Designing a minibinder for a ribosomal subunit interface protein

An arginine projects from a helix beside an exposed beta strand on the target, a ribosomal subunit interface protein from Spirochaetota. It offers a binder both a positively charged tip and a long hydrocarbon stem. The structures and binding effects described here all come from computation, and experiments might show something different.

Target sequence: MRVEIKGVHYELTEDTREFLTTKLSKLDFASDMITDLLFTLTKGKGSNDWTAEVTVNFRFGVSAHISERDYNLHEAIEKLIDRLEQKVRKEKDKIQDHHK

Starting minibinder, 84 residues: NDSTLLLFPAGGGFLVMIDILPLTKDIARVEIKIVRNGKSLIERITIRGFKSEEELKARAEQAGRDLVEAARYIPIKRAIFYNN

The two are predicted to dock like this:
Amino acid sequence: MRVEIKGVHYELTEDTREFLTTKLSKLDFASDMITDLLFTLTKGKGSNDWTAEVTVNFRFGVSAHISERDYNLHEAIEKLIDRLEQKVRKEKDKIQDHHK
Amino acid sequence: NDSTLLLFPAGGGFLVMIDILPLTKDIARVEIKIVRNGKSLIERITIRGFKSEEELKARAEQAGRDLVEAARYIPIKRAIFYNN
Repeated sequence: MRVEIKGVHYELTEDTREFLTTKLSKLDFASDMITDLLFTLTKGKGSNDWTAEVTVNFRFGVSAHISERDYNLHEAIEKLIDRLEQKVRKEKDKIQDHHK
Repeated sequence: NDSTLLLFPAGGGFLVMIDILPLTKDIARVEIKIVRNGKSLIERITIRGFKSEEELKARAEQAGRDLVEAARYIPIKRAIFYNN
């Protein structure tokens, strides 16, 4: 699983890198089916306007894009990761559901 | 100012982490950290003459894989050389 994290209008801090990479452990259960995770963390105008986005690319060409916005960067990331985990779990269930 | 972190496994238990900071349109500072068994090695390089963000990332990833390949020949009993 390859991870890319890009800061837009925001230079990634060590705190942000550690926070996001730690949260990625929630996806370890499915790391073998994901080729890329492409994150973009964008600081909006003003001090309390953050958008966290991710594109997930699965091994067999399926892709998804999720976006969360919050006044707080860590909250935007946490909401994003929760939705990403839910999406990945659904895709894993589909693959394991080779019946009938 | 934009910045990029790349993170990927590279075989042999290595994890590669690459921080890319463009300084100009064709010069970037790159910090490569490889991690294995709780030990790490850091290399800092400058990448010059790239024509796109995609080329910059590809060259940085290749430098990371090259560092892993070099590190494969260091015996485990000398893993302390990975700690700075």

The arginine is target R17, and it begins in a salt bridge with binder D19. Nearby, the binder's first strand and the loop before it run along the target's strand, with backbone hydrogen bonds from binder S3, L5 and L7 to target G7, I5 and V3. Binder helix residues E61, K57 and E53 pair with the opposite charges of target R2, E4 and K6. Each mutant is compared with the parent sequence, meaning the best design up to that point.

1. D2S and S3Q, in the binder's opening loop, sharply decrease predicted affinity. In the parent sequence, D2 rests against target K6, while S3 touches target E11 and hydrogen bonds to the backbone of G7 and L12. The mutant has no reliably modelled binding position. Glutamine may be too long here, or the lost negative charge may matter.

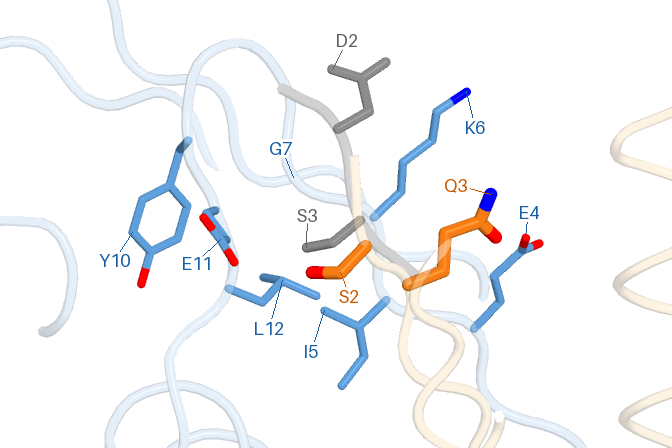
D2S and S3Q near target K6, G7, E11 and L12, with old side chains in gray, new ones in orange and target residues in blue. The close-ups each come from a single predicted structure, whose polar contacts are dashed; a bond that most other predictions lack is treated as absent in the text.

2. With S3T, T4V and D19F, the design is expected to be a much stronger binder. Binder T3 keeps the serine's hydrogen bonds and adds packing against target L12, and V4, on the first strand, reaches target K6 as well as E4. On the second strand, F19 gives up the salt bridge but lies against both target R17 and L12. Better burial of nonpolar surface is a plausible cause, though no single substitution can take the credit. This mutant becomes the parent sequence.

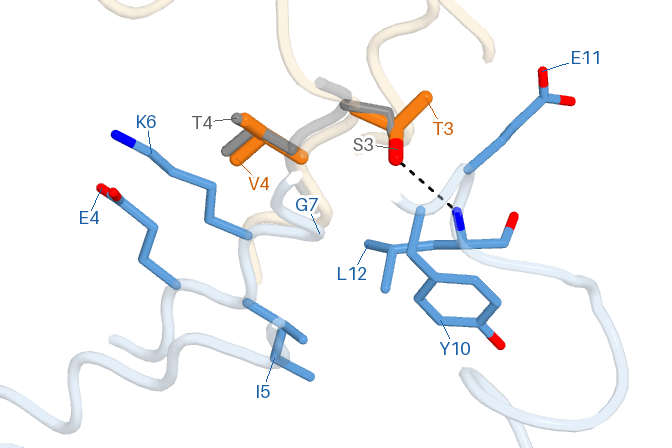
S3T and T4V beside target E4, K6, G7, E11 and L12.

3. I76K, in the binder's second helix, increases predicted affinity. Neither isoleucine nor lysine keeps in contact with the target, so the interface does not explain the gain. A charged side chain may simply suit this part of the binder's own fold. K76 is carried forward.

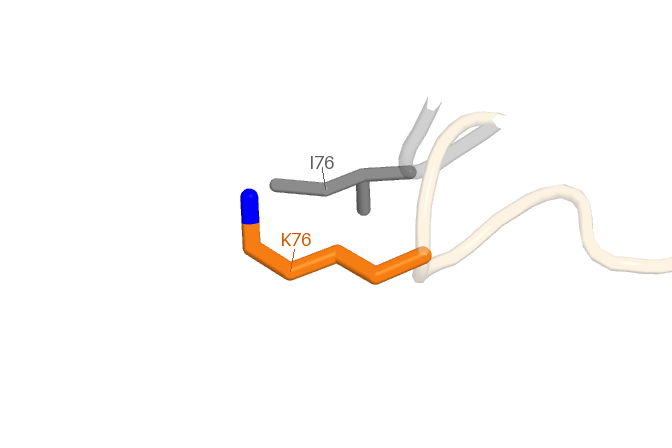
I76K, with no target residue near enough to be drawn.

4. V4Y, L5N and P9M, all on the first strand, bring a large decrease in predicted affinity. Before the change, binder V4 contacts target E4 and K6, L5 sits against target I5 and R17, and P9 grazes target M1. No dependable complex emerges afterward. A polar asparagine would be a poor neighbor for target I5, but the bulky tyrosine or the loss of proline could also be responsible.

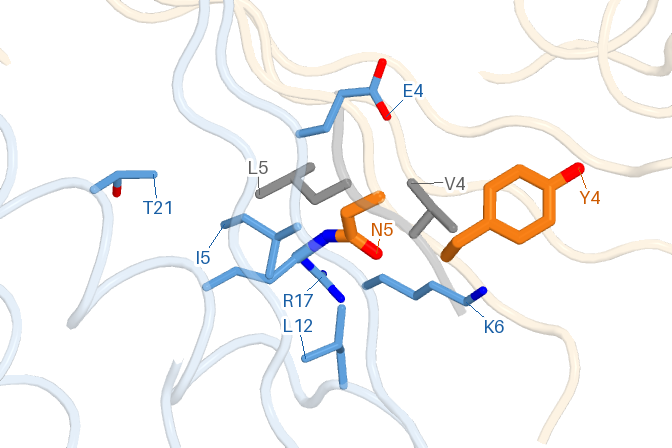
V4Y and L5N near target E4, I5, K6 and R17.

5. The mutant carrying L7F, E53Q and E61D is expected to be a far weaker binder. Its placement on the target is uncertain, leaving only the old contacts as a guide. Glutamine removes the charge that binder E53 offers target K6, aspartate shortens the reach of E61 toward target R2, and phenylalanine enlarges a residue whose backbone pairs with target V3. Any of these might unsettle the complex.

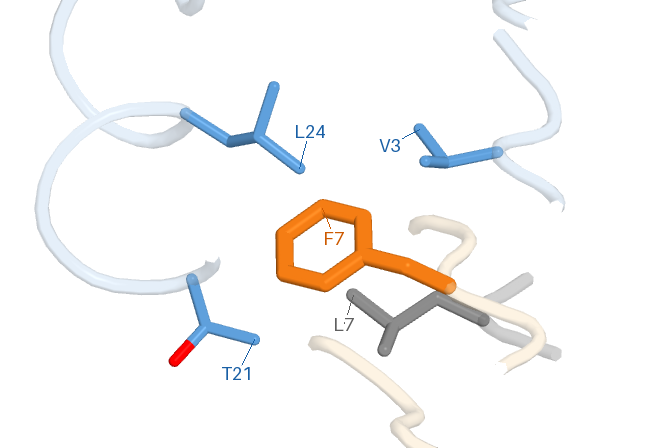
L7F with target V3, T21 and L24.

6. Together, D2N, L5F and F19D decrease predicted affinity. Binder N2 still meets target K6 and G7 but loses V8, which D2 touches in the current parent sequence. F5 keeps the same partners as leucine. D19 recovers its salt bridge with target R17 and lets go of L12, which suggests, without proving it, that covering the leucine is worth more than the charge pair.

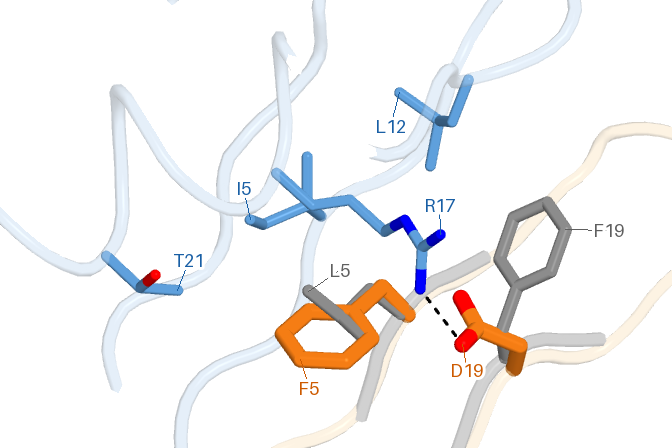
L5F and F19D facing target I5, L12, R17 and T21.

7. I18T on the second strand and I74S in a loop give what is expected to be a stronger binder. Neither position engages the target steadily before or after, so the contacts offer no reason. As with I76K, isoleucine gives way to something more polar, and the effect may act through the binder's own structure. Both substitutions join the parent sequence.

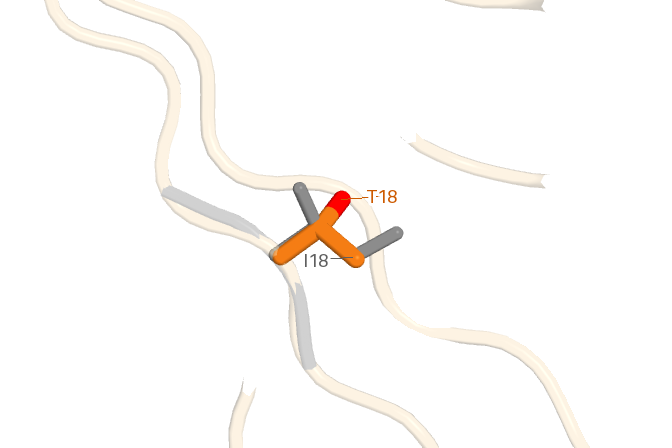
I18T, with no target residue within drawing range.

8. L5F and F19D, this time without D2N, decrease predicted affinity steeply. Binder F5 again contacts target I5 and R17, and D19 again trades target L12 for a salt bridge with R17. Elsewhere, binder D2 slips off target G7 and binder L21 off target E11, while F8 gains contact with target R2. Because the parent sequence has changed since mutant 6, the larger drop cannot be attributed to position 2.

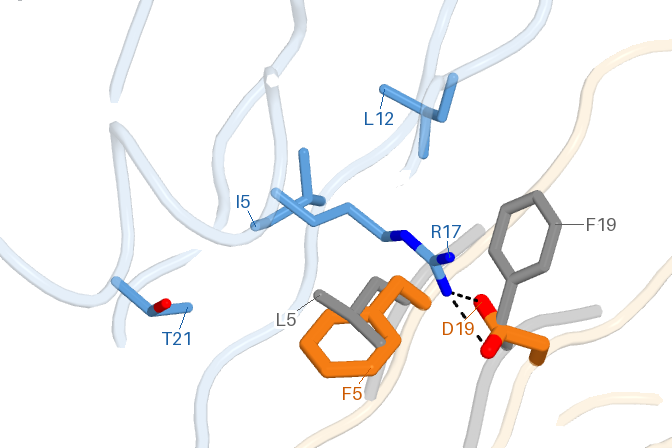
L5F and F19D among target I5, L12, R17 and T21.

9. Combining T3S, V4T and L5F is expected to make a much weaker binder. Restoring the starting residues at binder positions 3 and 4 preserves the hydrogen bonds but removes their packing against target L12 and K6, respectively. This fits a role for the methyl groups of T3 and V4. However, L5F is also present, as in mutants 6 and 8, and may carry a cost despite its unchanged partners.

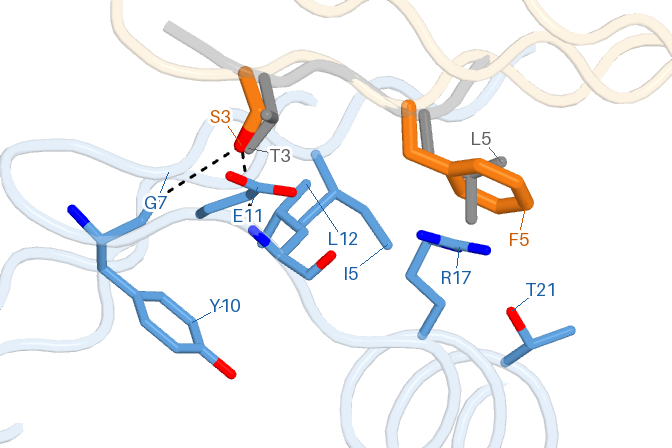
T3S and L5F alongside target I5, G7, E11, L12 and R17.

10. P9Y, at the far end of the first strand, decreases predicted affinity. Proline only brushes target M1, and tyrosine finds no lasting contact at all. So small a difference at the interface explains little. Proline restricts the backbone, and it may help shape the end of this strand.

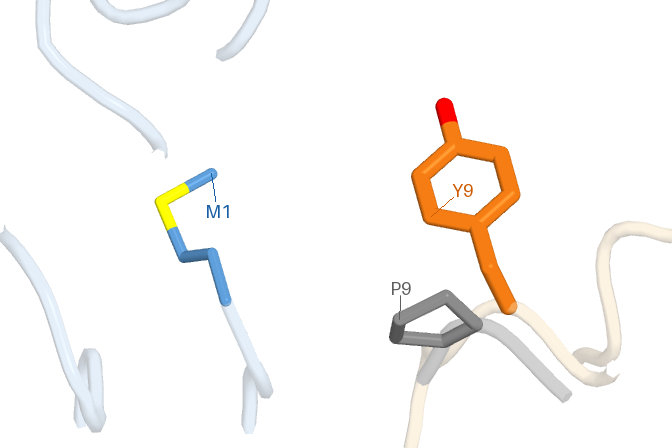
P9Y next to target M1.

11. With D2Y and L6W, predicted affinity decreases greatly. Binder D2 normally lies against target K6, G7 and V8, and binder L6 against target E4, but the mutant cannot be placed with confidence. Both substitutions put large rings where smaller side chains already meet the target, so crowding is a reasonable guess.

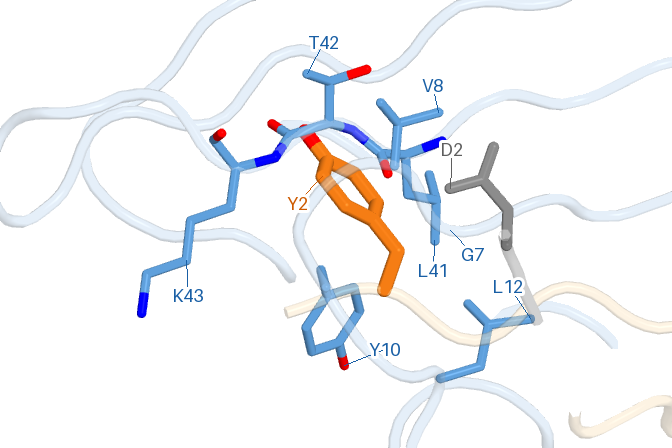
D2Y, overlaid on the parent sequence's pose, near target G7, V8, Y10 and L12.

12. L6K alone is expected to yield a weaker binder. The new lysine still lies against target E4, but forms no salt bridge and brings its charge close to target R2. Binder K57 also loses its packing on E4 and sits near the target's K6, while binder F8 picks up contact with R2. Repulsion probably outweighs any attraction, since this target glutamate is flanked by positive residues.

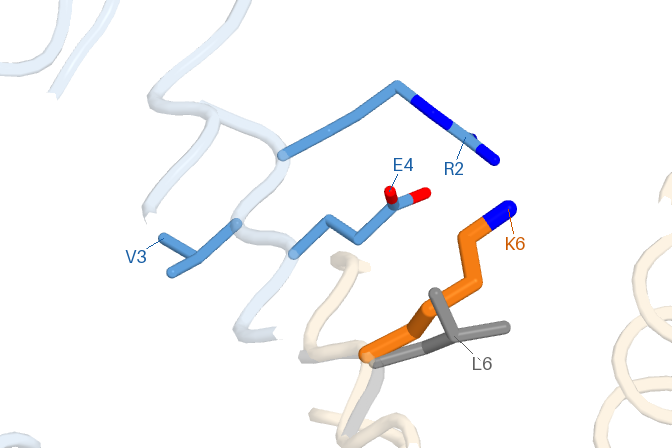
L6K opposite target R2, V3 and E4.

13. At the same position, L6G causes a large decrease in predicted affinity. Where leucine rests on target E4, glycine only skims V3 and E4. Removing the side chain takes away packing, and glycine's flexibility also tends to destabilize beta strands. Taken with L6K, this suggests that the position needs some bulk without a positive charge.

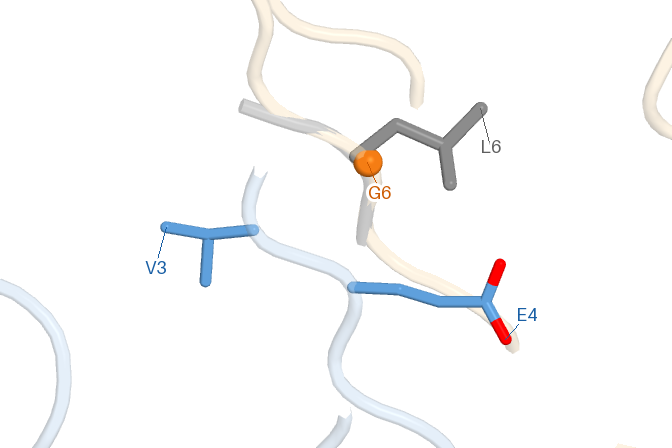
L6G across from target V3 and E4.

14. The V4F mutant is expected to be a far weaker binder. Valine spans target E4 and K6, whereas phenylalanine reaches only K6. The adjoining binder loop changes too: D2 gains a salt bridge with target K6 but leaves G7, and T3 no longer nestles against target L12. The ring appears to disturb a fit that compact, strand-favoring valine supports.

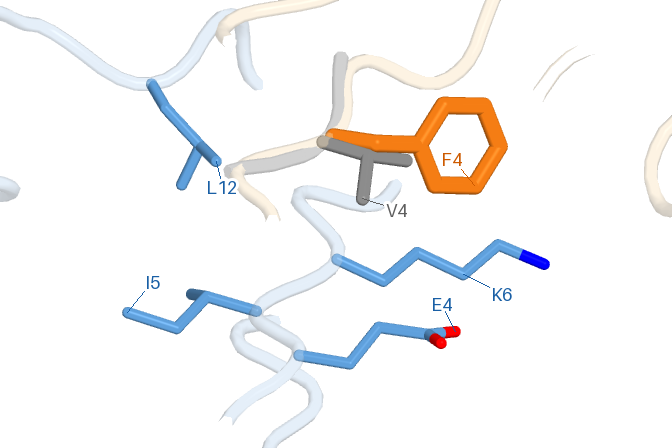
V4F with target E4, I5, K6 and L12.

15. E31I on the third strand and E53R on the first helix sharply decrease predicted affinity. No trustworthy bound arrangement is found. In the parent sequence, E31 makes only glancing contact with target R17, while E53 forms a salt bridge with target K6. Facing that lysine with an arginine is the likelier problem, although the substitutions are not tested separately.

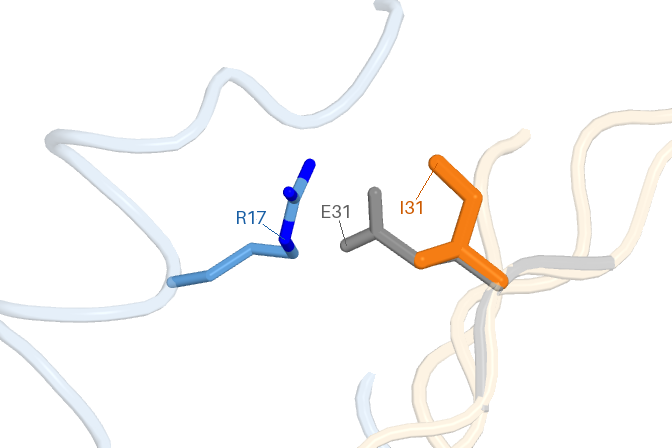
E31I near target R17, superimposed on the parent sequence's pose.

16. Pairing L6K with F8D gives a mutant expected to be a much weaker binder. Binder F8 lightly touches target M1 and R2, so an aspartate there could in principle attract the arginine, yet the mutant settles into no convincing complex. The drop exceeds that of L6K alone, suggesting that aspartate, a poor strand former, adds a penalty in this setting.

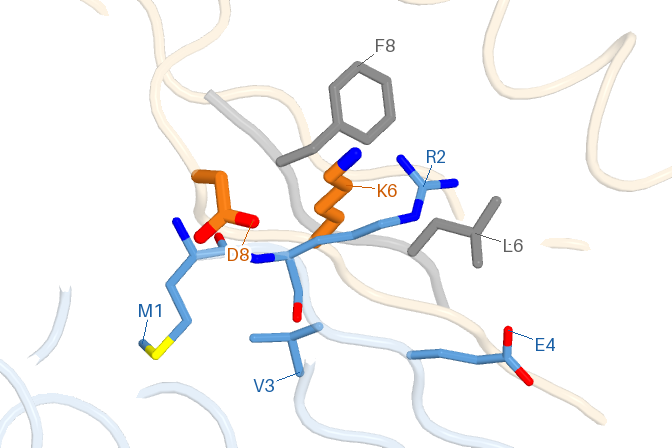
L6K and F8D, laid onto the parent sequence's pose, beside target M1, R2, V3 and E4.

17. After P9I and F19W, predicted affinity decreases by a wide margin. The new contacts are unknown because the modelled position is unreliable. Tryptophan may be too large for the space that binder F19 occupies against target L12 and R17. Replacing P9 is already unfavorable in mutant 10, however, so either substitution could contribute.

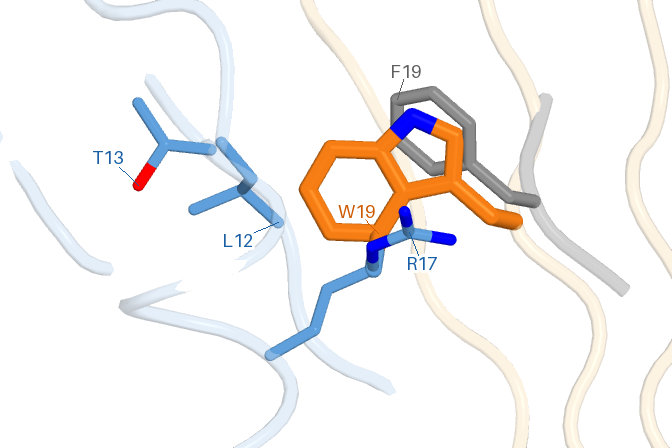
F19W by target L12, T13 and R17.

18. V4Y, F8Y and K57N are expected to produce a far weaker binder. Binder Y4 contacts target K6 but not E4, and the loop shifts as it does with V4F: D2 forms a salt bridge with target K6 and leaves G7, while T3 loses its packing on target L12. Binder Y8 settles against target R2, but N57 gives up the lysine's packing and salt bridge with E4. Uncovering that glutamate and disturbing the loop plausibly both matter.

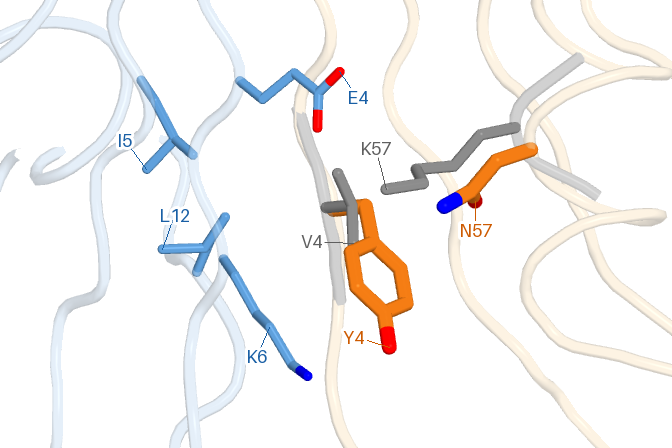
V4Y and K57N around target E4, I5, K6 and L12.

The best design overall is mutant 7, which carries S3T, T4V, I18T, D19F, I74S and I76K. Its predicted affinity is far higher than that of the starting design, and its interface is modelled with confidence.

Final sequence: NDTVLLLFPAGGGFLVMTFILPLTKDIARVEIKIVRNGKSLIERITIRGFKSEEELKARAEQAGRDLVEAARYSPKKRAIFYNN

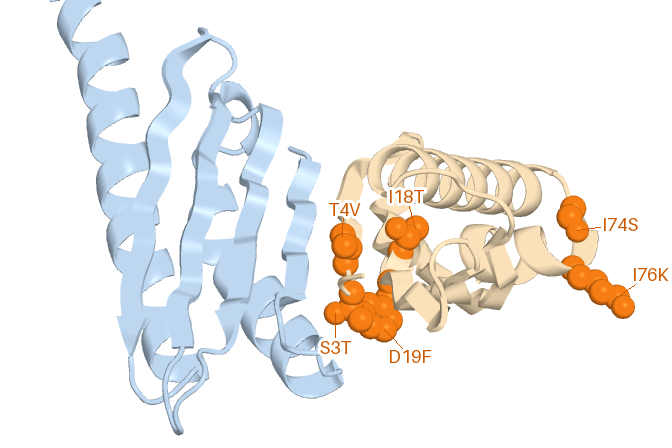
The whole final complex, with the target in pale blue, the binder in pale orange and side chains that differ from the start as orange spheres.

The predictions favor a binder that pairs with the target's exposed strand, using the backbone at positions 3, 5 and 7 to bond with target G7, I5 and V3. Along this stretch they prefer modest side chains: aspartate at 2, threonine at 3, valine at 4 and leucines at 5 through 7. The evidence is most direct for binder V4 and L6, and for P9 at the strand's end, each of which is tested alone.

Beside the strand, the favored design covers target L12 with binder T3 and F19, rests L5 and F19 against target R17, and sets L21 against target E11. Its helix answers target R2, E4 and K6 with E61, K57 and E53. Away from the interface, it has polar residues at binder positions 18, 74 and 76. Apart from K76, the preferences tested among these rest on combined substitutions and are less certain individually.

The predictions disfavor an aromatic ring at binder position 4 and glycine or lysine at 6, and every mutant that alters the helix's charge partners fares badly. They favor keeping close, largely nonpolar packing around target E4, L12 and R17, even where giving some of it up would bring a new salt bridge.